# A nanobody against a Verrucomicrobiaceae plasmid stabilization protein

The target was a plasmid stabilization protein from Verrucomicrobiaceae, or possibly one domain of it. Its binding site was a mostly helical surface bordered by a strand.

Target sequence: MKVHDVVWTLAVEADVQAIYEDYEQREEGAGDVFYADLLNCVQLLARHPLLGSSLKNRRLRRVLVYNRHFGLFYVPESRGVVLHALIDLRRDPEMLARRLRDL

Starting binder, a 118-residue nanobody: EVQLVESGGGLVQAGGSLRLSCAASGSISNTHLNRWYRQAPGKQRELVASILFSSFAKYVDSVKGRFTISRDNAENTLYLQMNSLKPEDTAVYYCWDRRYDGGPGDYWGQGTQVTVSS

A model of the two together, with the target as the first chain:
């Protein structure tokens, strides 16, 4: 099975850092649990770039992470996947739409 | 299995500087959580600095502004730049690597001694 490249954009890195910090502020170690789940999902995407659901009229795809709390938004590319955003799906829909428009 | 080997420790006068290196036998990437810990005689091991991605570094209050954690993924090496050293920084310094790429995931270096004389 071929493993594809994974590109972490600065935007998705910032998303991950913010979520990690938020969990750690609530409970020591909770950020580690979240991050382990995220990385397992990214490893699956590296093997199966088309695993996520397509967004209508866009190349952007979404997979659900950490008990379906977050959407990991990415674009499959010829050499792998580019991770663009990790967004809390329980947030205000207007905020989510704005983040996706900027992608 | 990853091996981590620290170097760069030694004896230094107060006010001096040292740069610790931690060479990994395998790849280090921005997705790893990397840390330096230290253990002074008779004390518990304590966190000194941690880094996630290229832009997220944290430090214990006693070293803020004096120490800088960094890593060079091309060289598979984690660094700790230690400036304005104090006798209280005397300890064995350990590097630590947490990765999630195939098993439970903490790797420790063997440690390097830093001794700061007054």
């Amino acid at each position: 099975m071929k493993v594809h490249d994974v590109v972490w954009t600065l935007a998705v890195e910032a998303d991950v850092q913010a979520i990690y910090e938020d969990y750690e502020q609530r409970e020591e170690g909770a950020g580690d649990v979240f991050y382990a789940d995220l990385l397992n999902c990214v490893q699956l995407l590296a093997r199966h770039p088309l695993l996520g659901s397509s967004l209508k009229n866009r190349r952007l795809r979404r997979v659900l992470v950490y008990n379906r709390h977050f959407g990991l938004f990415y674009v499959p590319e010829s050499r792998g996947v580019v991770l663009h955003a990790l967004i809390d799906l329980r947030r205000d829909p207007e905020m989510l739409a704005r983040r996706l428009r900027d992608l | 299995e990853v091996q981590l080997v620290e170097s760069g420790g030694g004896l230094v006068q107060a006010g001096g500087s040292l740069r610790l290196s931690c060479a990994a036998s395998g790849s280090i990437s921005n997705t790893h959580l990397n840390r330096w810990y230290r253990q002074a005689p008779g004390k518990q091991r304590e966190l000194v600095a941690s880094i996630l991605f290229s832009s997220f570094a944290k430090y214990v209050d006693s070293v803020k502004g004096r120490f800088t954690i960094s890593r060079d993924n091309a060289e598979n090496t984690l660094y700790l730049q230690m400036n304005s050293l104090k006798p209280e920084d005397t300890a064995v310094y350990y590097c630590w690597d947490r990765r999630y790429d195939g098993g439970p995931g903490d790797y420790w270096g063997q440690g390097t001694q830093v001794t700061v004389s007054s």

Residues are numbered sequentially along each chain, without antibody conventions. All structures and effects on binding were computed, and none was tested experimentally. A script chose the mutations, all in the binder's CDR loops, and applied them to the baseline, the best design so far.

## The CDR2 and CDR3 contacts

The first design combined F53G, S54G, K58I and Y100F. Binder F53 had rested against target W8, E13, V16, Q17 and Y35, and Y100 against target Y35, A36 and L39; S54 and K58 only grazed the target. The mutations were predicted to make the nanobody bind worse. No reliable pose emerged. Losing the F53 ring was a plausible cause, though not an isolated one.

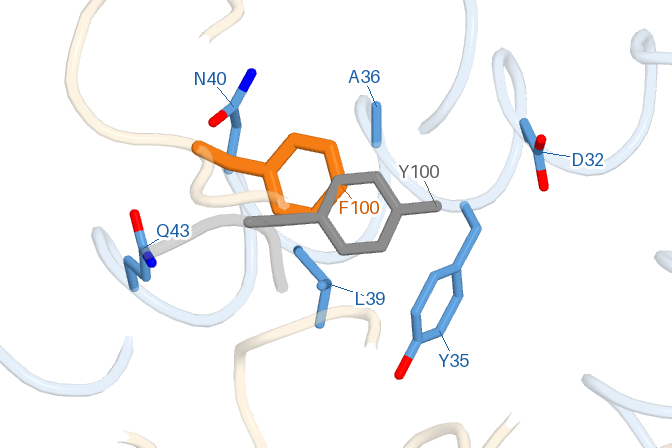
Y100F near target Y35, A36 and L39, with the old side chain gray, the new one orange and target residues blue. These views use one predicted model apiece and draw its polar contacts as dashes; the description keeps to bonds found in a majority of the models.

Next came T31Y, L52I, S55N and F56D. Binder T31 had touched target W8, L52 had met target Y35, S55 had hydrogen-bonded to target Q17, and F56 had covered target Q17, Y20 and E21. Relative to the baseline, predicted affinity fell sharply. The complex could not be modeled with confidence; an aspartate near target E21 may have brought charge repulsion.

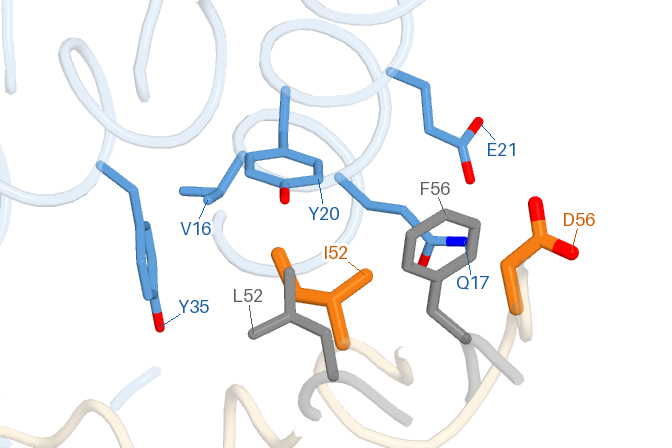
F56D and L52I beside target Q17, Y20, E21 and Y35.

L52F, S55Y, R98E and Y100G altered the binder's contacts with target Y35 and Q17, along with R98's salt bridge to target D32. Together they appeared to impair predicted binding severely. The placement became uncertain, perhaps because an acid now faced an acid and glycine left little surface for packing.

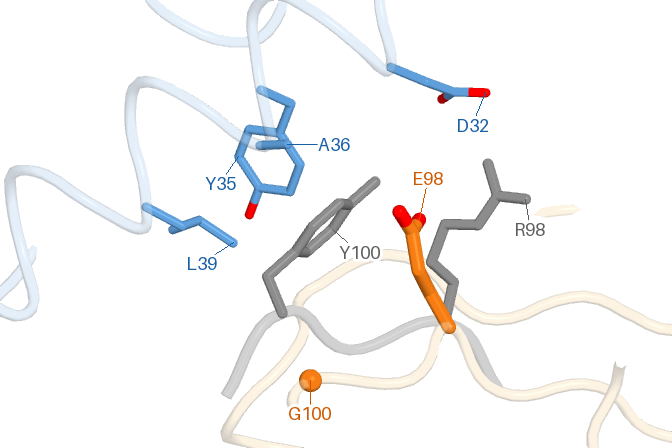
Y100G and R98E overlaid on the earlier pose, near target D32, Y35, A36 and L39.

## The strand and neighboring helices

Another design carried T31E, H32N, S54K and P104V. Binder T31 had touched target W8 and made a backbone hydrogen bond to target Y35. S54 grazed target E13, while H32 and P104 had no steady partners. Put simply, the modeled binder stuck more tightly, and it became the baseline.

Binder E31 kept the old contacts, hydrogen-bonded to target W8 and reached target L39. V104 brushed target D32, and N32 and K54 added no contacts, while F53 and S55 lost theirs with target Q17. Glutamate's longer reach may have helped, but no mutation could be credited alone.

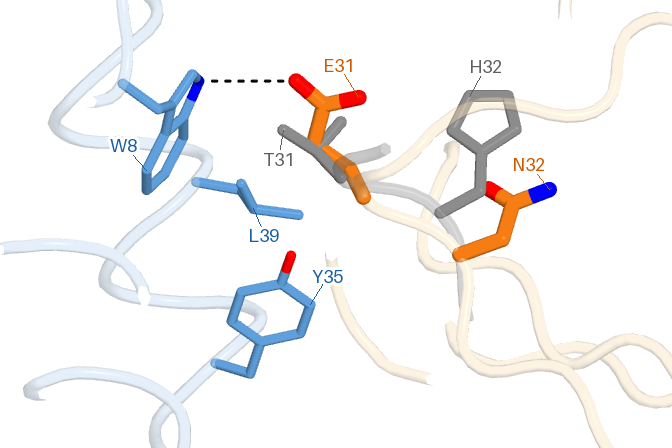
T31E and H32N near target W8, Y35 and L39.

F53M, F56Q, R98V and V104Y followed. Binder F53 lay against target W8, E13, V16 and Y35, F56 against target E13, A14 and Q17, and R98 and V104 near target D32. Predicted engagement of the target waned greatly. No dependable pose remained, possibly because both CDR2 rings had been removed.

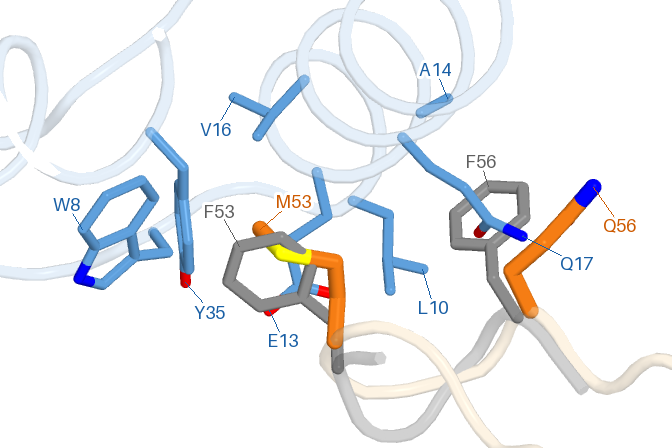
F53M and F56Q overlaid on the earlier pose, near target W8, E13, A14, V16, Q17 and Y35.

F53S alone changed the binder ring lying among target W8, E13, V16 and Y35. Of baseline and variant, the better predicted binder was the baseline, by far. The variant found no convincing placement. Serine is small and polar, so this single mutation suggested that the largely hydrophobic patch needed a substantial nonpolar partner.

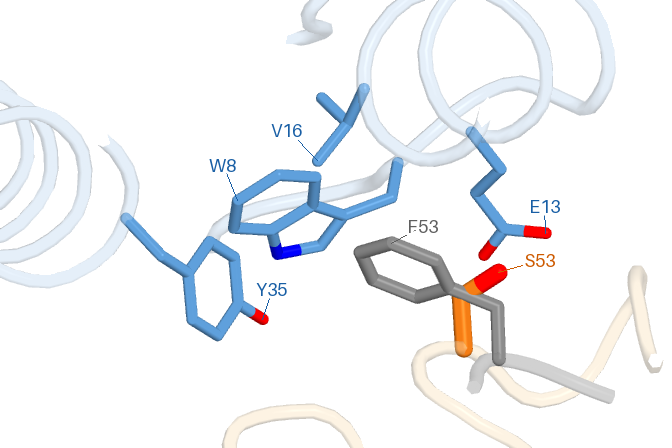
F53S among target W8, E13, V16 and Y35.

## Around target D32 and Y35

R98M replaced the binder arginine that packed against target D32 and formed a salt bridge with it. The mutation was predicted to make the nanobody bind better and was carried forward. Binder M98 settled against target Y35, as did L33, while V104 reached target L39. A flexible, nonpolar chain probably suited the tyrosine's surroundings, and an exposed salt bridge often gains little once the cost of shedding water is paid.

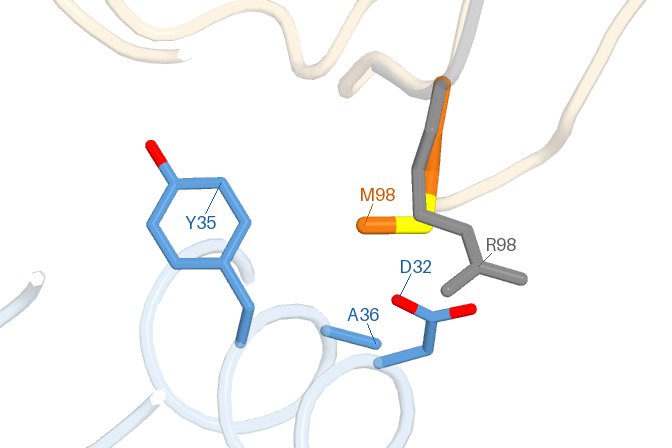
R98M near target D32, Y35 and A36, with the old binder overlaid on the new pose.

F56V and M98H changed binder residues then resting on target Q17 and Y35, respectively. Against the baseline, they lowered predicted affinity steeply. The pose shifted, leaving V56 barely reaching target E21 and H98 grazing target L39. Despite some new CDR2 packing, CDR3 lost contacts with target A36 and N40, and binder E31 approached the like-charged target E13. The shorter replacements probably held the original pose poorly.

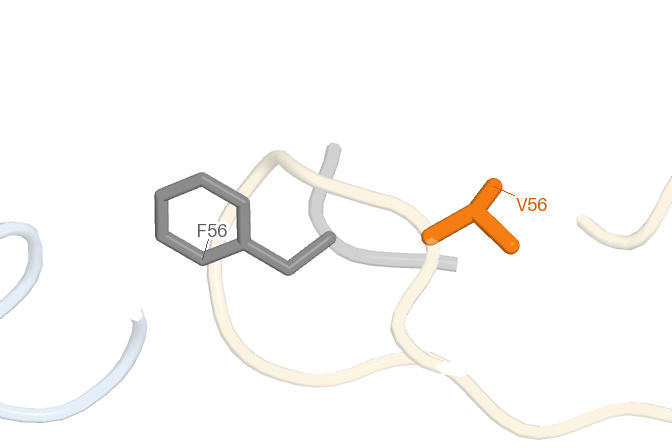
F56V, with the old binder overlaid on the new pose.

L33F enlarged a binder residue touching target Y20 and Y35. It appeared to have essentially no effect on predicted binding, so leucine stayed. F33 met the same tyrosines, suggesting that either hydrophobic side chain served. New hydrogen bonds, from binder E31 to target Q43 and from the V104 backbone to target N40, brought no evident benefit.

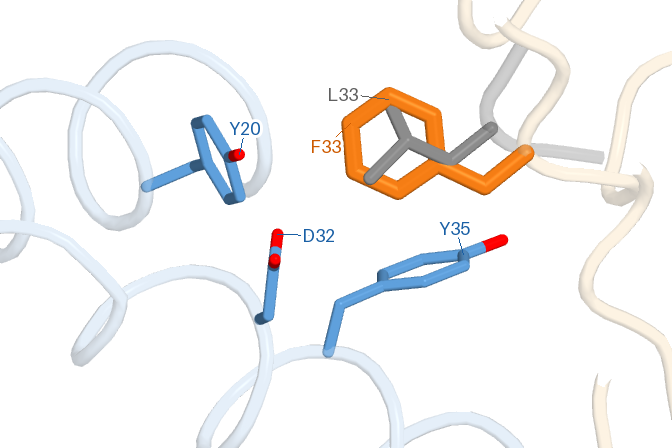
L33F beside target Y20, D32 and Y35.

L33F then returned with E31R, L52D and F53M. Binder E31 had touched target W8 and L39, L33 and L52 had met target Y35, and F53 had covered target W8, E13 and V16. In short, this binder was expected to stick much less tightly. Its pose was unresolved. Since L33F alone was tolerated, suspicion fell on the others, including the acid introduced beside target Y35.

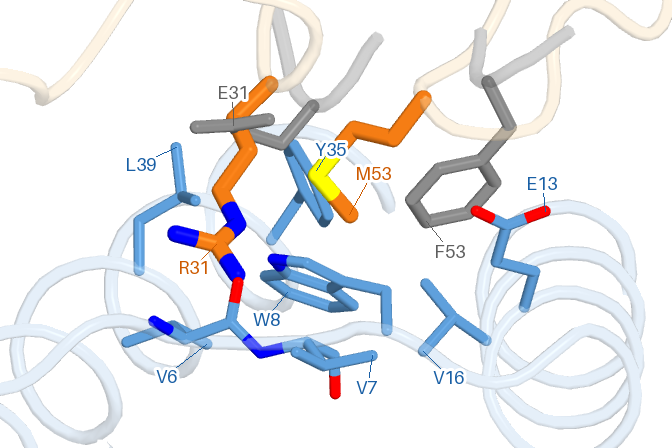
F53M and E31R overlaid on the earlier pose, near target W8, E13, V16, Y35 and L39.

The next design joined R35S, F53V, K58R and Y100F. Binder R35 had hydrogen-bonded to target Y20 and formed a salt bridge with target D32. F53 occupied its patch beside target W8, K58 grazed target E21, and Y100 lay against target N40 and Q43. Computed engagement weakened markedly. No trustworthy complex was obtained; serine probably could not span arginine's polar contacts, nor valine fill the ring's space.

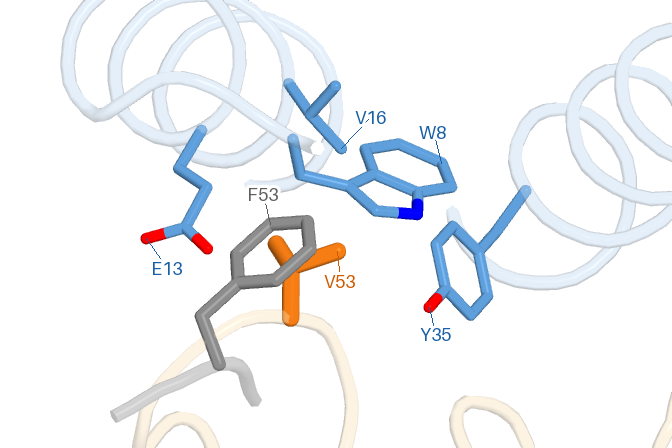
F53V among target W8, E13, V16 and Y35.

## The interface core and its margins

N34M and A57I changed binder positions with no steady target contact. Between baseline and variant, the better predicted binder was the variant, which became the new baseline. Neither new side chain held the target steadily, so the contacts did not explain the gain.

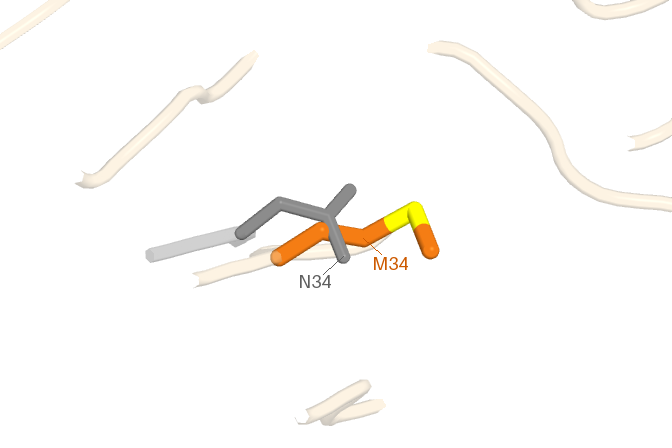
N34M, with no target residue close enough to be drawn.

L33A, L52F, F53N and F56Y came next. Binder L33, L52 and F53 all bordered target Y35, while F56 lay over target Q17, Y20 and E21. The set was predicted to make the nanobody bind far worse. Its orientation was left in doubt, plausibly because alanine and asparagine removed hydrophobic packing around target Y35.

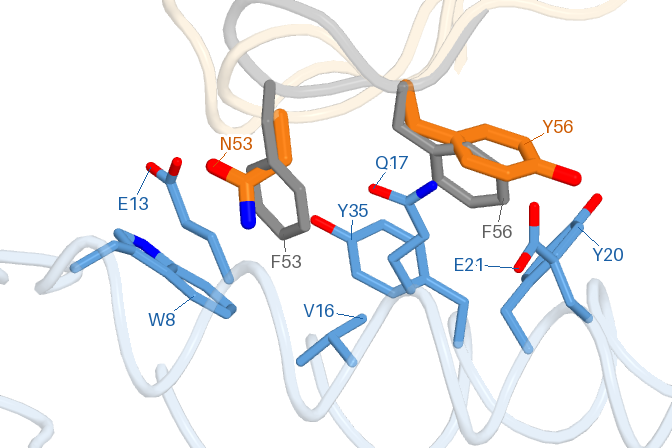
F56Y and F53N overlaid on the earlier pose, near target W8, V16, Q17, Y20, E21 and Y35.

R35K, L52D, F56G and Y100S spanned all three loops. Binder R35 had engaged target Y20 and D32, L52 target Y35, and F56 target Q17, Y20 and E21. Y100 touched target Q43 and hydrogen-bonded to target R47. Predicted affinity dropped far below baseline. No credible pose was found. Lysine kept the charge, but the other mutations stripped away much packing surface, a likely cost.

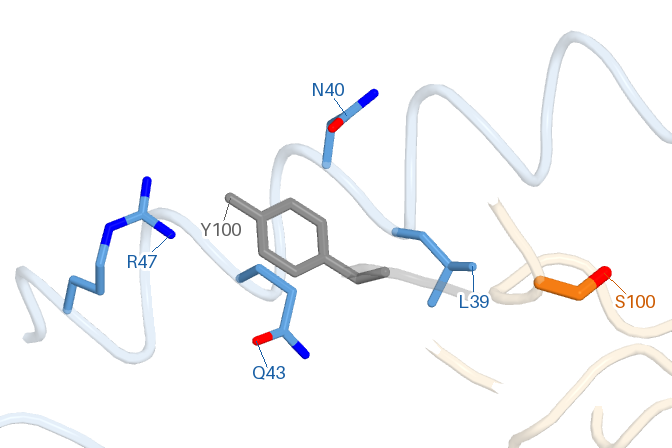
Y100S overlaid on the earlier pose, near target L39, N40, Q43 and R47.

I57T revisited a binder position without a steady partner. It appeared to leave predicted binding about the same, and isoleucine was kept. Threonine likewise made no lasting contact. The earlier gain therefore seemed not to require isoleucine specifically, although this did not prove N34M responsible.

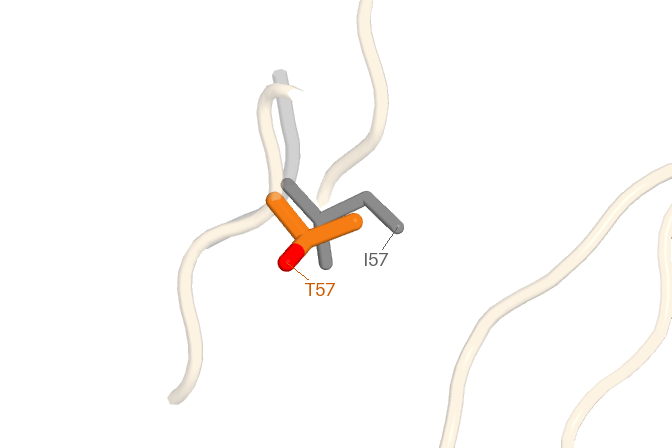
I57T, with no target residue close enough to be drawn.

R35I and F56T replaced the binder arginine linking target Y20 and D32 and the ring covering target Q17, Y20 and E21. Simply put, the modeled binder stuck far less tightly. I35 made no steady contact, whereas T56 hydrogen-bonded to target Q17 and still met Y20 and E21. Binder E31 left target L39 and neared target E13. The lost arginine contacts and this repulsion probably outweighed fresh packing by binder L52 and F53.

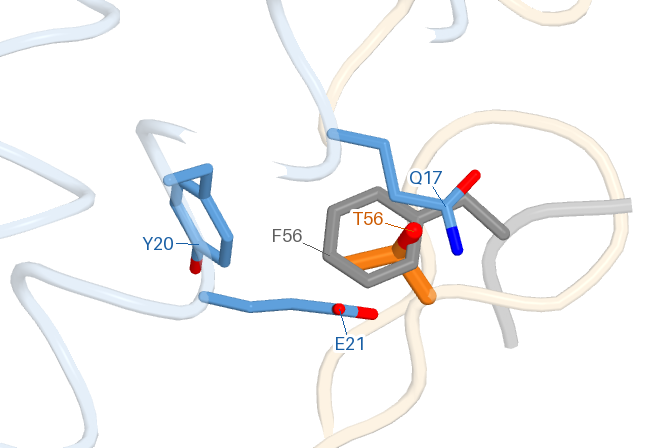
F56T beside target Q17, Y20 and E21.

Another design combined E31M, R35Y, K58T and V104F. Binder E31 had touched target W8 and L39, R35 target Y20 and D32, and V104 target A36, L39 and N40; K58 had no steady partner. Engagement was predicted to wane sharply. The model gave no firm placement. Tyrosine could not replace the salt bridge, and phenylalanine may have crowded the target helix.

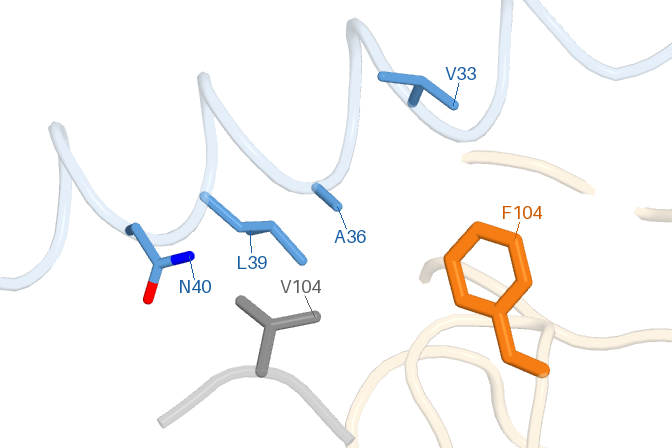
V104F overlaid on the earlier pose, near target V33, A36, L39 and N40.

E31T, K54E, G105R and D106E included just one binder residue in steady contact: E31, against target W8, Y35 and L39. Of the two designs, the baseline was the better predicted binder. None of the new residues held the target steadily, though binder N32 gained a hydrogen bond to target Y35 and L52 reached target Y20. Losing E31's contacts was a likely cause, but the charge changes could also have mattered.

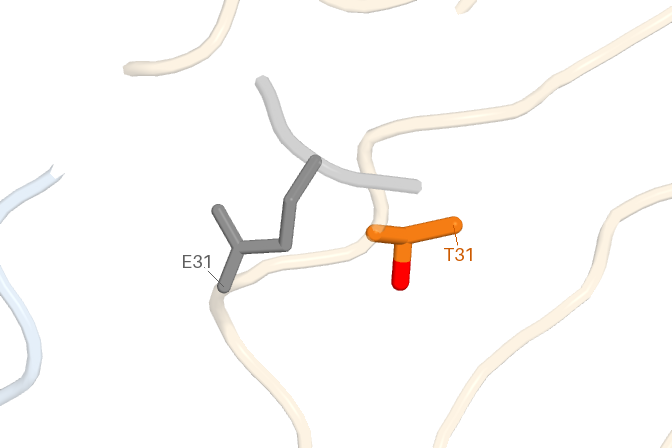
E31T, with the old binder overlaid on the new pose.

## What the target wanted

The best design carried T31E, H32N, N34M, S54K, A57I, R98M and P104V. It was predicted to bind far better than the starting nanobody, with a confidently modeled interface.

Final binder: EVQLVESGGGLVQAGGSLRLSCAASGSISNENLMRWYRQAPGKQRELVASILFKSFIKYVDSVKGRFTISRDNAENTLYLQMNSLKPEDTAVYYCWDMRYDGGVGDYWGQGTQVTVSS

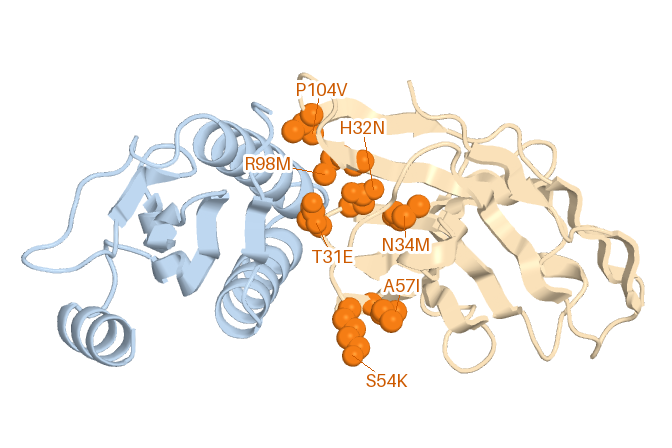
The final complex, with the target pale blue, the binder pale orange and mutated side chains as orange spheres.

The predictions favored a hydrophobic collar around target Y35, made of binder L33, L52, F53 and M98. Single mutations gave the firmest evidence: phenylalanine far surpassed serine at 53, where it also covered target W8, E13 and V16; methionine surpassed arginine at 98; and leucine or phenylalanine served at 33.

Grouped mutations suggested keeping binder E31 against target W8 and L39, R35 for its polar bonds to target Y20 and D32, and the F56 ring over target Q17, Y20 and E21. In CDR3, they favored tyrosine at 100, reaching target Q43 and R47, and a compact valine at 104 against target A36, L39 and N40. The predictions argued against shrinking the CDR2 rings, replacing binder R35, adding acids at 52 or 56, or shifting binder E31 toward target E13.